The target is D-alanine--poly(phosphoribitol) ligase subunit 2 from Solirubrobacterales. Its binding site combines a largely nonpolar helical surface with an adjoining loop, where hydrophobic and acidic residues lie side by side. The binder is a 91-residue minibinder that meets this site with two helices.

Target sequence: MSGPQALEPIVGDLIREAIQVDVPAVDTDLIETGLLDSLALVTLITELEREFGFQLPLDDFDVERFRTVERIAAFVAEHRPEAEGSAA

Starting binder: DDDDDDDLRRKLIRILEQIDFLKHYADYLAVKVIVILRENGDLSDKDIKRIKELLRRIYALERRVYRLYRRFGRLFDEFARRKRRRKRDDQ

In silico complex, binder last:
């Protein structure tokens, strides 16, 4: 429950709330389908940064990381601040 | 063959998708600078540091966009050369 898959429902909810898009499946291509254009993606990223407390890493950012809910959840899991357990 | 042309077309599209996002994100960062300037009649040292960091990020994004356009141009020249060669071979 603590892996990236646990974040998928949360990401789906953020997409619905921030840009008014209901995503049919976690593997739906949001860019090819037109559900997520570049302006909507910027909006979504700013909401993800606020919700999960990270800054977008500009050096290795790739829009392919945001093509699906699955990929977005994996991205967030990789970049959100670490829990207290790993700081020791 | 046709699979190689489809791969080149997909690469071309993905480069432009990346460029499009980077430009929109740079515009978003520029708006943050505008807001700081409008809301703070007397800029603090902290405000100046924030603006400098935002500008540094914008510059990095624009450099990436420039490099991506150059890559697109080279790949498109190759795509165009392959179409001209096929047309000549069919005649």
């Amino acid at each position: 429950m603590s892996g990236p898959q646990a974040l998928e429902p949360i990401v789906g909810d953020l997409i619905r709330e921030a840009i008014q898009v209901d995503v049919p499946a976690v593997d739906t291509d949001l860019i090819e389908t037109g559900l997520l254009d570049s302006l909507a993606l910027v909006t979504l990223i700013t909401e993800l940064e606020r919700e999960f407390g990270f800054q977008l890493p500009l050096d290795d950012f790739d829009v392919e990381r945001f093509r699906t809910v699955e990929r977005i959840a994996a991205f967030v899991a990789e970049h959100r601040p670490e829990a207290e357990g790993s700081a020791a | 063959d046709d699979d190689d042309d489809d791969d080149l077309r997909r690469k071309l599209i993905r480069i432009l998708e990346q460029i499009d996002f980077l430009k929109h994100y740079a515009d978003y960062l520029a708006v943050k600078v505008i807001v700081i300037l409008r809301e703070n009649g007397d800029l603090s040292d902290k405000d100046i540091k924030r603006i400098k960091e935002l500008l540094r990020r914008i510059y990095a994004l624009e450099r990436r966009v420039y490099r991506l356009y150059r890559r697109f141009g080279r790949l498109f020249d190759e795509f165009a050369r392959r179409k001209r060669r096929r047309k000549r071979d069919d005649q």

All structures here are computed, and every outcome is a prediction drawn from a modelled interface rather than a measurement.

At the start, the binder's first helix lays F21, Y25 and Y28 around target V42, while its second helix brings R57, L61 and R64 to the loop around target L58. Each trial edits the reference, meaning the best design so far, and is compared with it.

## Trial 1: D20Y

Binder D20, on the first helix, forms a hydrogen bond with target S38. Assuming the binder acquires D20Y, the complex is predicted to be far less stable. The variant cannot be placed reliably on the target, so its contacts are unknown. A bulky ring probably fits poorly where a short carboxylate meets the serine hydroxyl, and D20 stays.

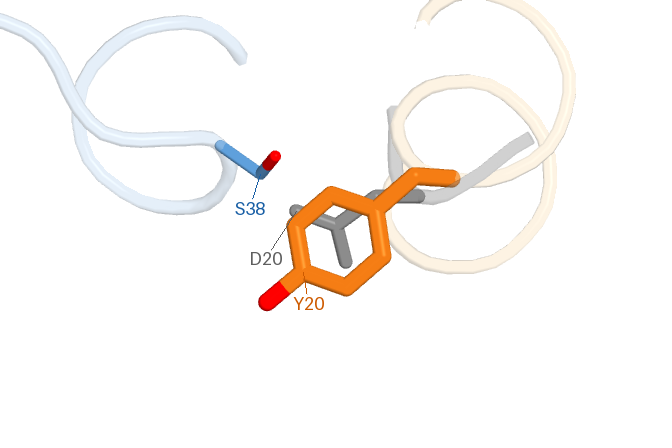
D20Y beside target S38, with the old side chain in gray, the new one in orange and the target in blue. Each close-up shows one of several predicted models, with close polar atoms joined by dashes; the description keeps to bonds found in a majority of the models.

## Trial 2: E53N

Binder E53 sits on the second helix and has no steady partner on the target. The short version for E53N: likely no change in predicted binding. The asparagine finds no partner either, which may be why the charge matters little. Binder F21 loses its contact with target L56 at no evident cost. The starting design remains the reference.

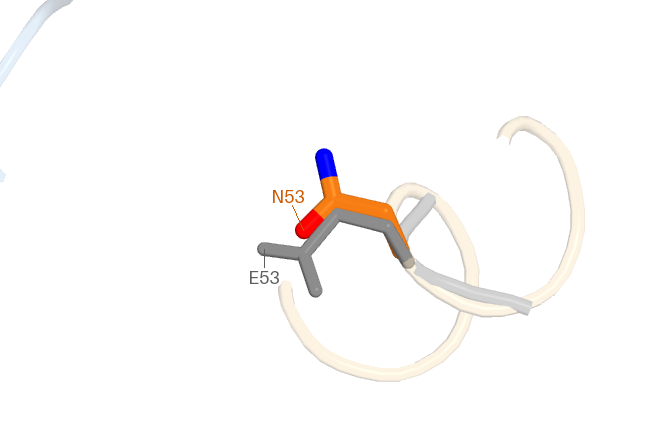
E53N, with no target residue near enough to be drawn.

## Trial 3: Y25M+L61A

Binder Y25, on the first helix, rests against target V42, L56 and L58, and binder L61 reaches the same L58 from the second helix. After Y25M+L61A, the predicted affinity for the target is higher.

M25 contacts target V42, I45 and L58, while A61 only grazes L58. Nearby, binder F21 gains target L58, and binder R64 gains target D59 and D60. A flexible methionine and a small alanine may let the helices settle more closely around the loop, though their contributions cannot be separated. Both edits enter the reference.

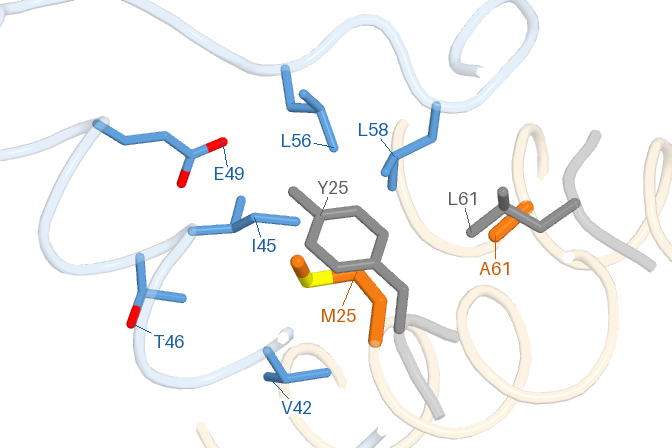
Y25M+L61A among target V42, I45, T46, E49, L56 and L58.

## Trial 4: E17Q+R64Y

Binder E17, on the first helix, forms a salt bridge with target R67 but also lies near the like charge of target E64. Binder R64 hydrogen-bonds to the backbone of target L58 and F61 and leans on D59 and D60. Judged against the reference, the E17Q+R64Y variant's modelled hold is neither firmer nor looser.

Q17 only brushes target I31, S38 and V63. Y64 lies along target D59, D60 and F61 and keeps the backbone bond to F61. Binder R67 gains a bond to the backbone of target D59, while binder F21 and M25 lose target L58 and I45, respectively. Gains and losses plausibly cancel, and neither edit is kept.

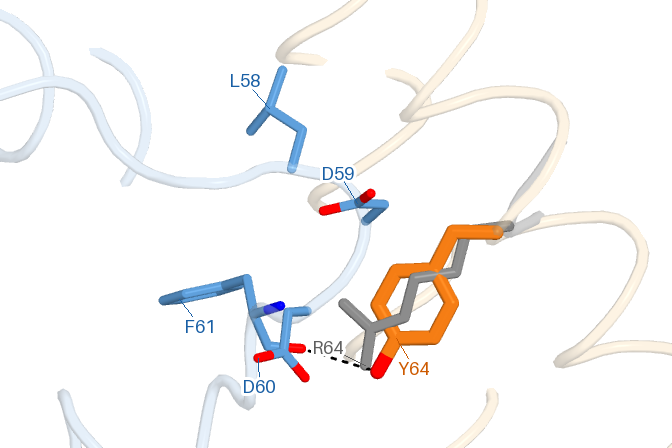
R64Y beside target L58, D59, D60 and F61.

## Trial 5: R86N

Binder R86 lies toward the end of the second helix, without a lasting target contact. With R86N, the binder's predicted hold on the target is essentially unchanged. N86 also makes no lasting contact, so the position is probably too remote to matter. The reference keeps R86.

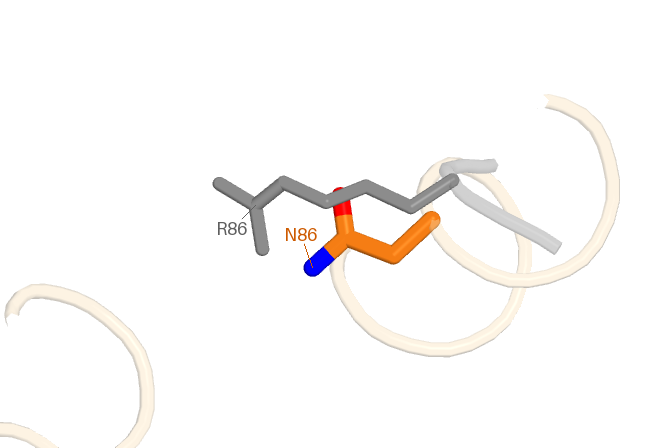
R86N, with no target residue within drawing range.

## Trial 6: Y28D+R57K

Binder Y28 covers target V42 and T46. In the current reference, binder R57 forms a salt bridge with target E49, lies against Q55 and L58, and hydrogen-bonds to the backbone of L56. Assuming the binder acquires Y28D+R57K, the complex is expected to be much less stable.

No trustworthy arrangement of the complex emerges. Aspartate puts a charge where a ring covered a mostly nonpolar surface. Lysine keeps the positive charge but lacks arginine's broad, flat array of hydrogen-bond donors. Either edit could be responsible, and both are dropped.

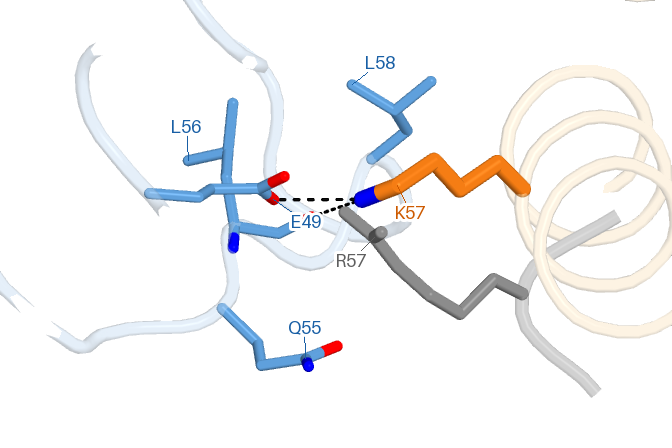
R57K with target E49, Q55, L56 and L58.

## Trial 7: E17D+R57E

Binder E17 pairs with target R67, and binder R57 with target E49. The short version for E17D+R57E: binding is predicted to be far worse.

The variant's position on the target is uncertain. Reversing the charge at 57 would turn attraction to target E49 into repulsion, a plausible cause, although this trial alone cannot exclude the shorter acid at 17. The reference stands.

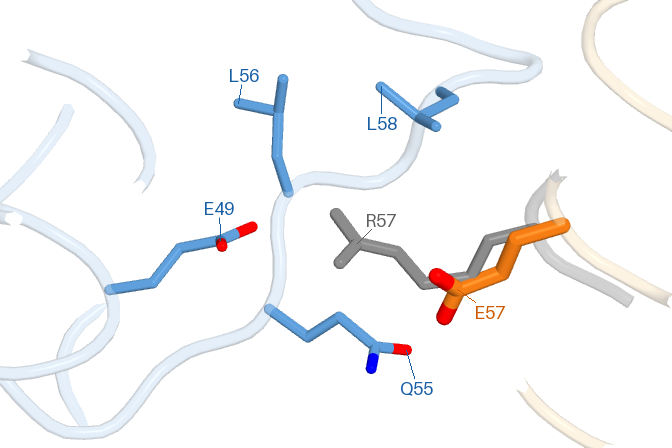
R57E, overlaid on the reference pose, with target E49, Q55, L56 and L58.

## Trial 8: L22K+R57H

Binder L22, on the first helix, touches target L58, as does binder R57 alongside its polar contacts. After L22K+R57H, the computed affinity is much lower.

There is no dependable structure from which to read new contacts. Lysine would bring a charge to a hydrophobic contact, while histidine, shorter than arginine and mostly neutral, would struggle to maintain the bridge to target E49. The two effects cannot be told apart, and neither edit is retained.

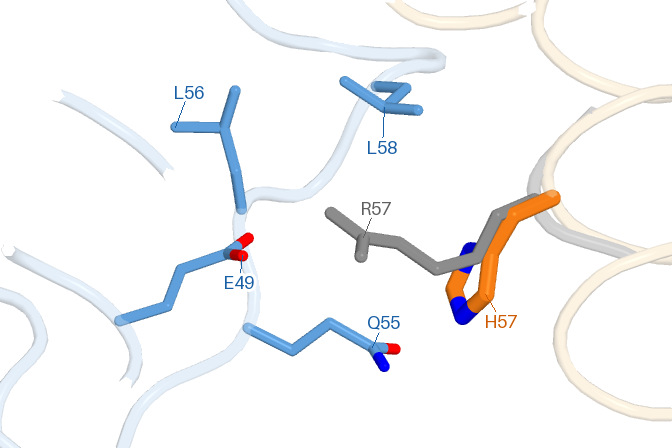
R57H, overlaid on the reference pose, near target E49, Q55, L56 and L58.

## Trial 9: M25K

Binder M25 sits among target V42, I45 and L58. With M25K, the binder's predicted hold loosens sharply, and no well-defined binding mode is found. Lysine is long and flexible like methionine, but its charged tip would have to shed water among nonpolar neighbours that offer no compensation. That cost probably explains the result, and M25 stays.

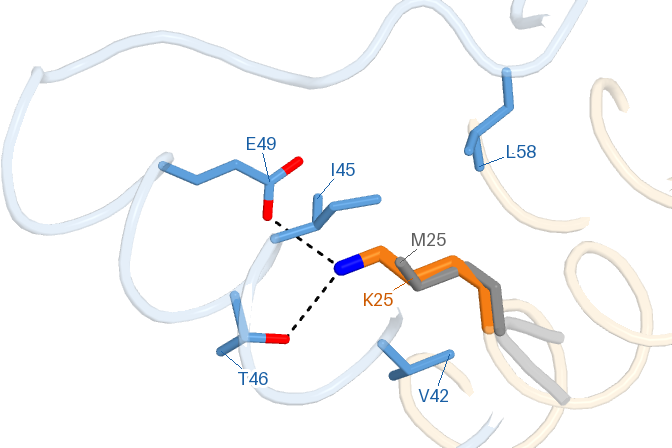
M25K among target V42, I45, T46, E49 and L58.

## Trial 10: Q18S

Binder Q18, on the first helix, hydrogen-bonds to the backbone of target F61 and V63 and touches D62. Judged against the reference, the Q18S variant's predicted hold is far firmer.

S18 keeps the bond to target V63 and sits against F61. Binder E17, D20 and L22 gain packing with target V63, S38 and F61, respectively. In exchange, binder F21 loses target V63, and binder R64 loses its bond to the backbone of target L58. The smaller side chain seems to let the first helix approach more closely while still satisfying the target backbone, so fit may outweigh the lost hydrogen bonds. Q18S joins the reference.

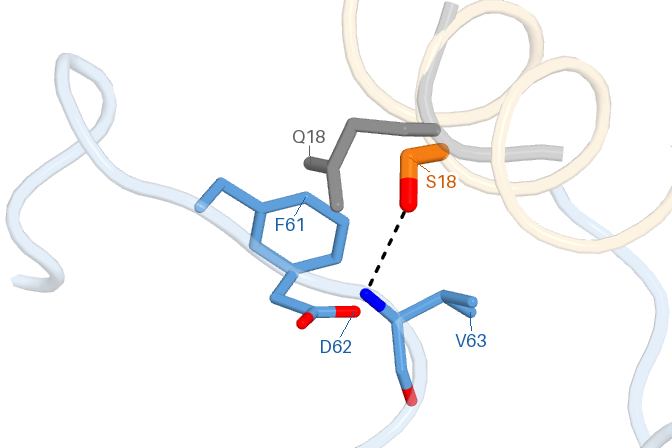
Q18S beside target F61, D62 and V63.

## Trial 11: E17D+E53N

Binder E17 now rests on target I31 and V63, still bridging to R67 and close to E64. Binder E53 just skims target Q55. Assuming the binder acquires E17D+E53N, the modelled complex is about as stable as before.

D17 retains only the contact with target V63, and N53 still skims Q55. Shortening the acid removes an attraction and a repulsion together, which may balance. Neither edit is carried forward.

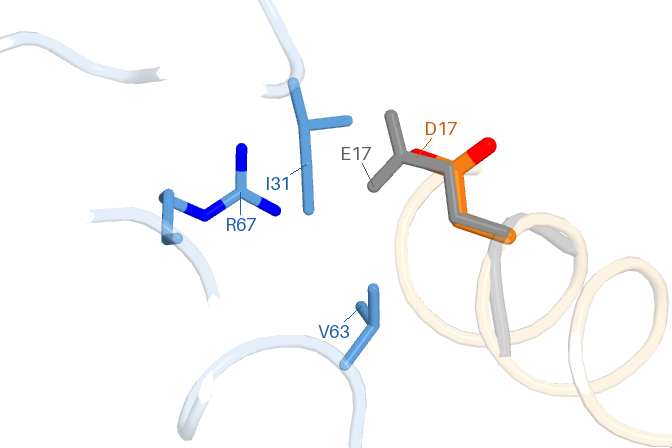
E17D with target I31, V63 and R67.

## Trial 12: F21W+R57E

Binder F21 nestles among target L41, V42, I45, L56 and F61, while binder R57 links target E49 and the loop. The short version for F21W+R57E: much weaker binding is expected.

The complex has no reliable geometry. Tryptophan may be too large for the pocket, but R57E also appears in trial 7 and could account for the loss by itself. The effect of tryptophan alone remains unknown, and the reference is unchanged.

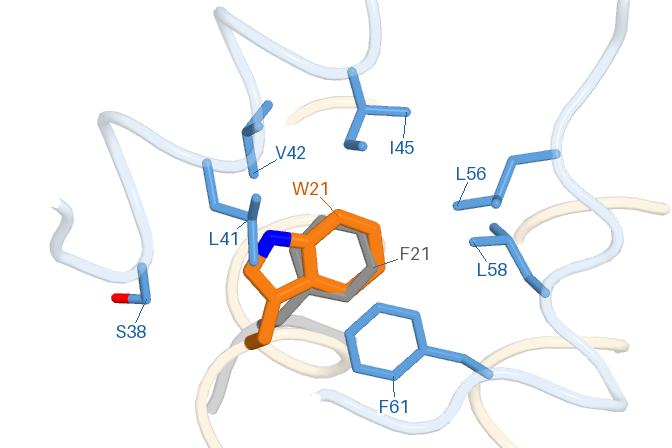
F21W among target S38, L41, V42, I45, L56, L58 and F61.

## Trial 13: D45K+Y69E

Binder D45 and Y69, both on the second helix, have no persistent contact with the target. After D45K+Y69E, the predicted affinity is about the same. Neither new residue engages the target, which suggests that charge changes can be tolerated outside the interface. The edits are not kept.

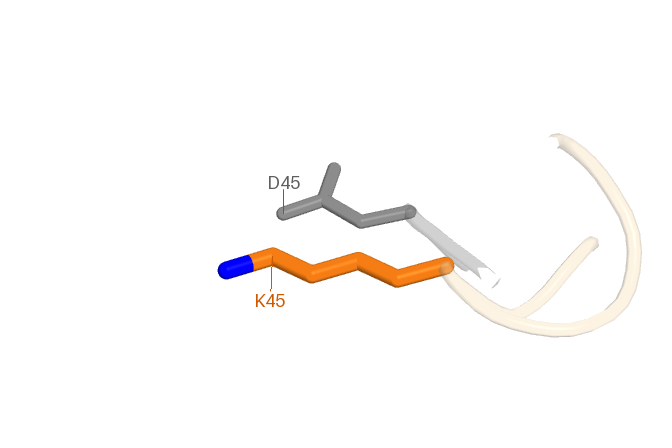
D45K, with no target residue close enough to show.

## Trial 14: E17D

This edit shortens binder E17 alone, the residue that touches target I31 and V63 and lies near the opposite charges of E64 and R67. With E17D, the binder's computed hold is effectively unchanged. As in trial 11, D17 keeps only target V63. The salt bridge therefore appears dispensable, which points toward R57E as the cause in trial 7, albeit on an earlier reference. E17 stays.

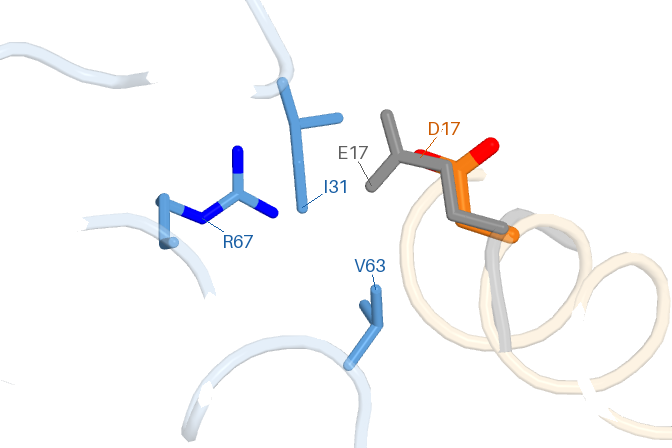
E17D near target I31, V63 and R67.

## Trial 15: L22F+A60R

Binder L22 contacts target L58 and F61, and binder A60, on the second helix, sits against target D59. Judged against the reference, the L22F+A60R variant's predicted hold is far looser.

R60 gains a salt bridge with target D59, binder R64 gains bonds to the backbone of target L58 and D59, and binder F21 regains target V63. However, F22 keeps only target L58, binder S18 loses both target F61 and its bond to V63, and binder E17 also loses V63. One or both larger side chains may undo the close fit that came with Q18S, a loss the new salt bridge evidently does not repay. Both edits are dropped.

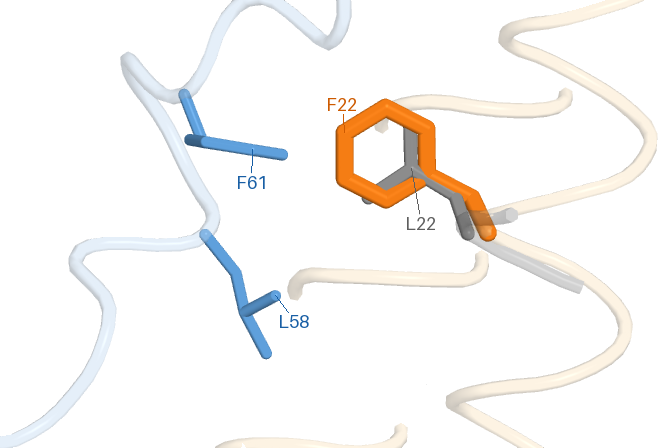
L22F beside target L58 and F61.

## Trial 16: E17D+F21S

Binder E17 contacts target I31, V63 and R67, and binder F21 fills the pocket lined by target L41, V42, I45, L56 and F61. Assuming the binder acquires E17D+F21S, the complex is predicted to be far less stable.

S21 reaches only target F61, and D17 merely brushes target I31 and V63. Binder M25 gains target F61, while binder Y28 loses target T46. Since E17D alone changes little on this reference, the likely cause is F21S, which leaves the hydrophobic pocket largely empty. The reference stands.

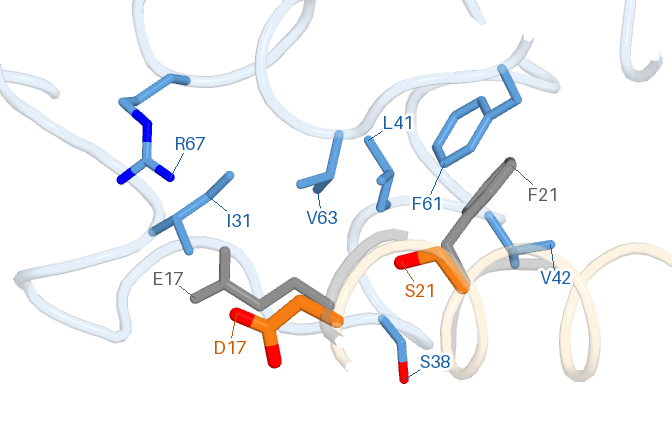
E17D+F21S with target I31, S38, L41, V42, F61, V63 and R67.

## What the target wants

The best design overall carries Q18S+Y25M+L61A. It is predicted to bind far better than the starting design, and its interface is modelled with confidence.

Final binder: DDDDDDDLRRKLIRILESIDFLKHMADYLAVKVIVILRENGDLSDKDIKRIKELLRRIYAAERRVYRLYRRFGRLFDEFARRKRRRKRDDQ

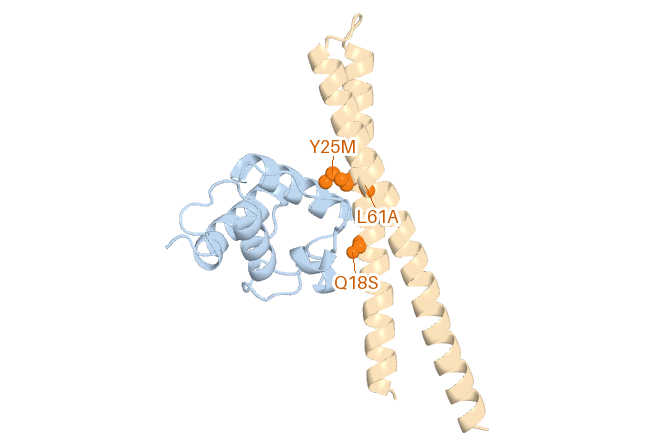
The whole final complex, with the target in pale blue, the binder in pale orange and the side chains that differ from the start as orange spheres.

The predictions favor a hydrophobic centre on the binder's first helix: phenylalanine at 21 in the pocket between the target's helix and loop, leucine at 22 against target L58 and F61, and methionine at 25 against target V42, I45 and L58. Binder Y28 extends this surface to target T46. Close by, they favor small residues, most clearly serine at 18, which bonds to the backbone of target V63. Alanine at 61 is supported only in combination with M25.

Around this centre, the favored design has polar partners for the target: binder D20 and H24 for target S38, binder R57 for target E49 and the L56 backbone, and binder R64 and R67 for the loop backbone. Arginine at 57 looks worth keeping, since every variant without it fares far worse, although each also carries a second edit. Binder positions 17, 45, 53, 64, 69 and 86 tolerate the replacements tried in the trials that change little.

The predictions argue against lysine at binder position 25, a small polar residue at 21 and a bulky ring at 20. Less directly, they also argue against an acid at 57 and against enlarging 22 and 60 together, even when doing so adds a salt bridge.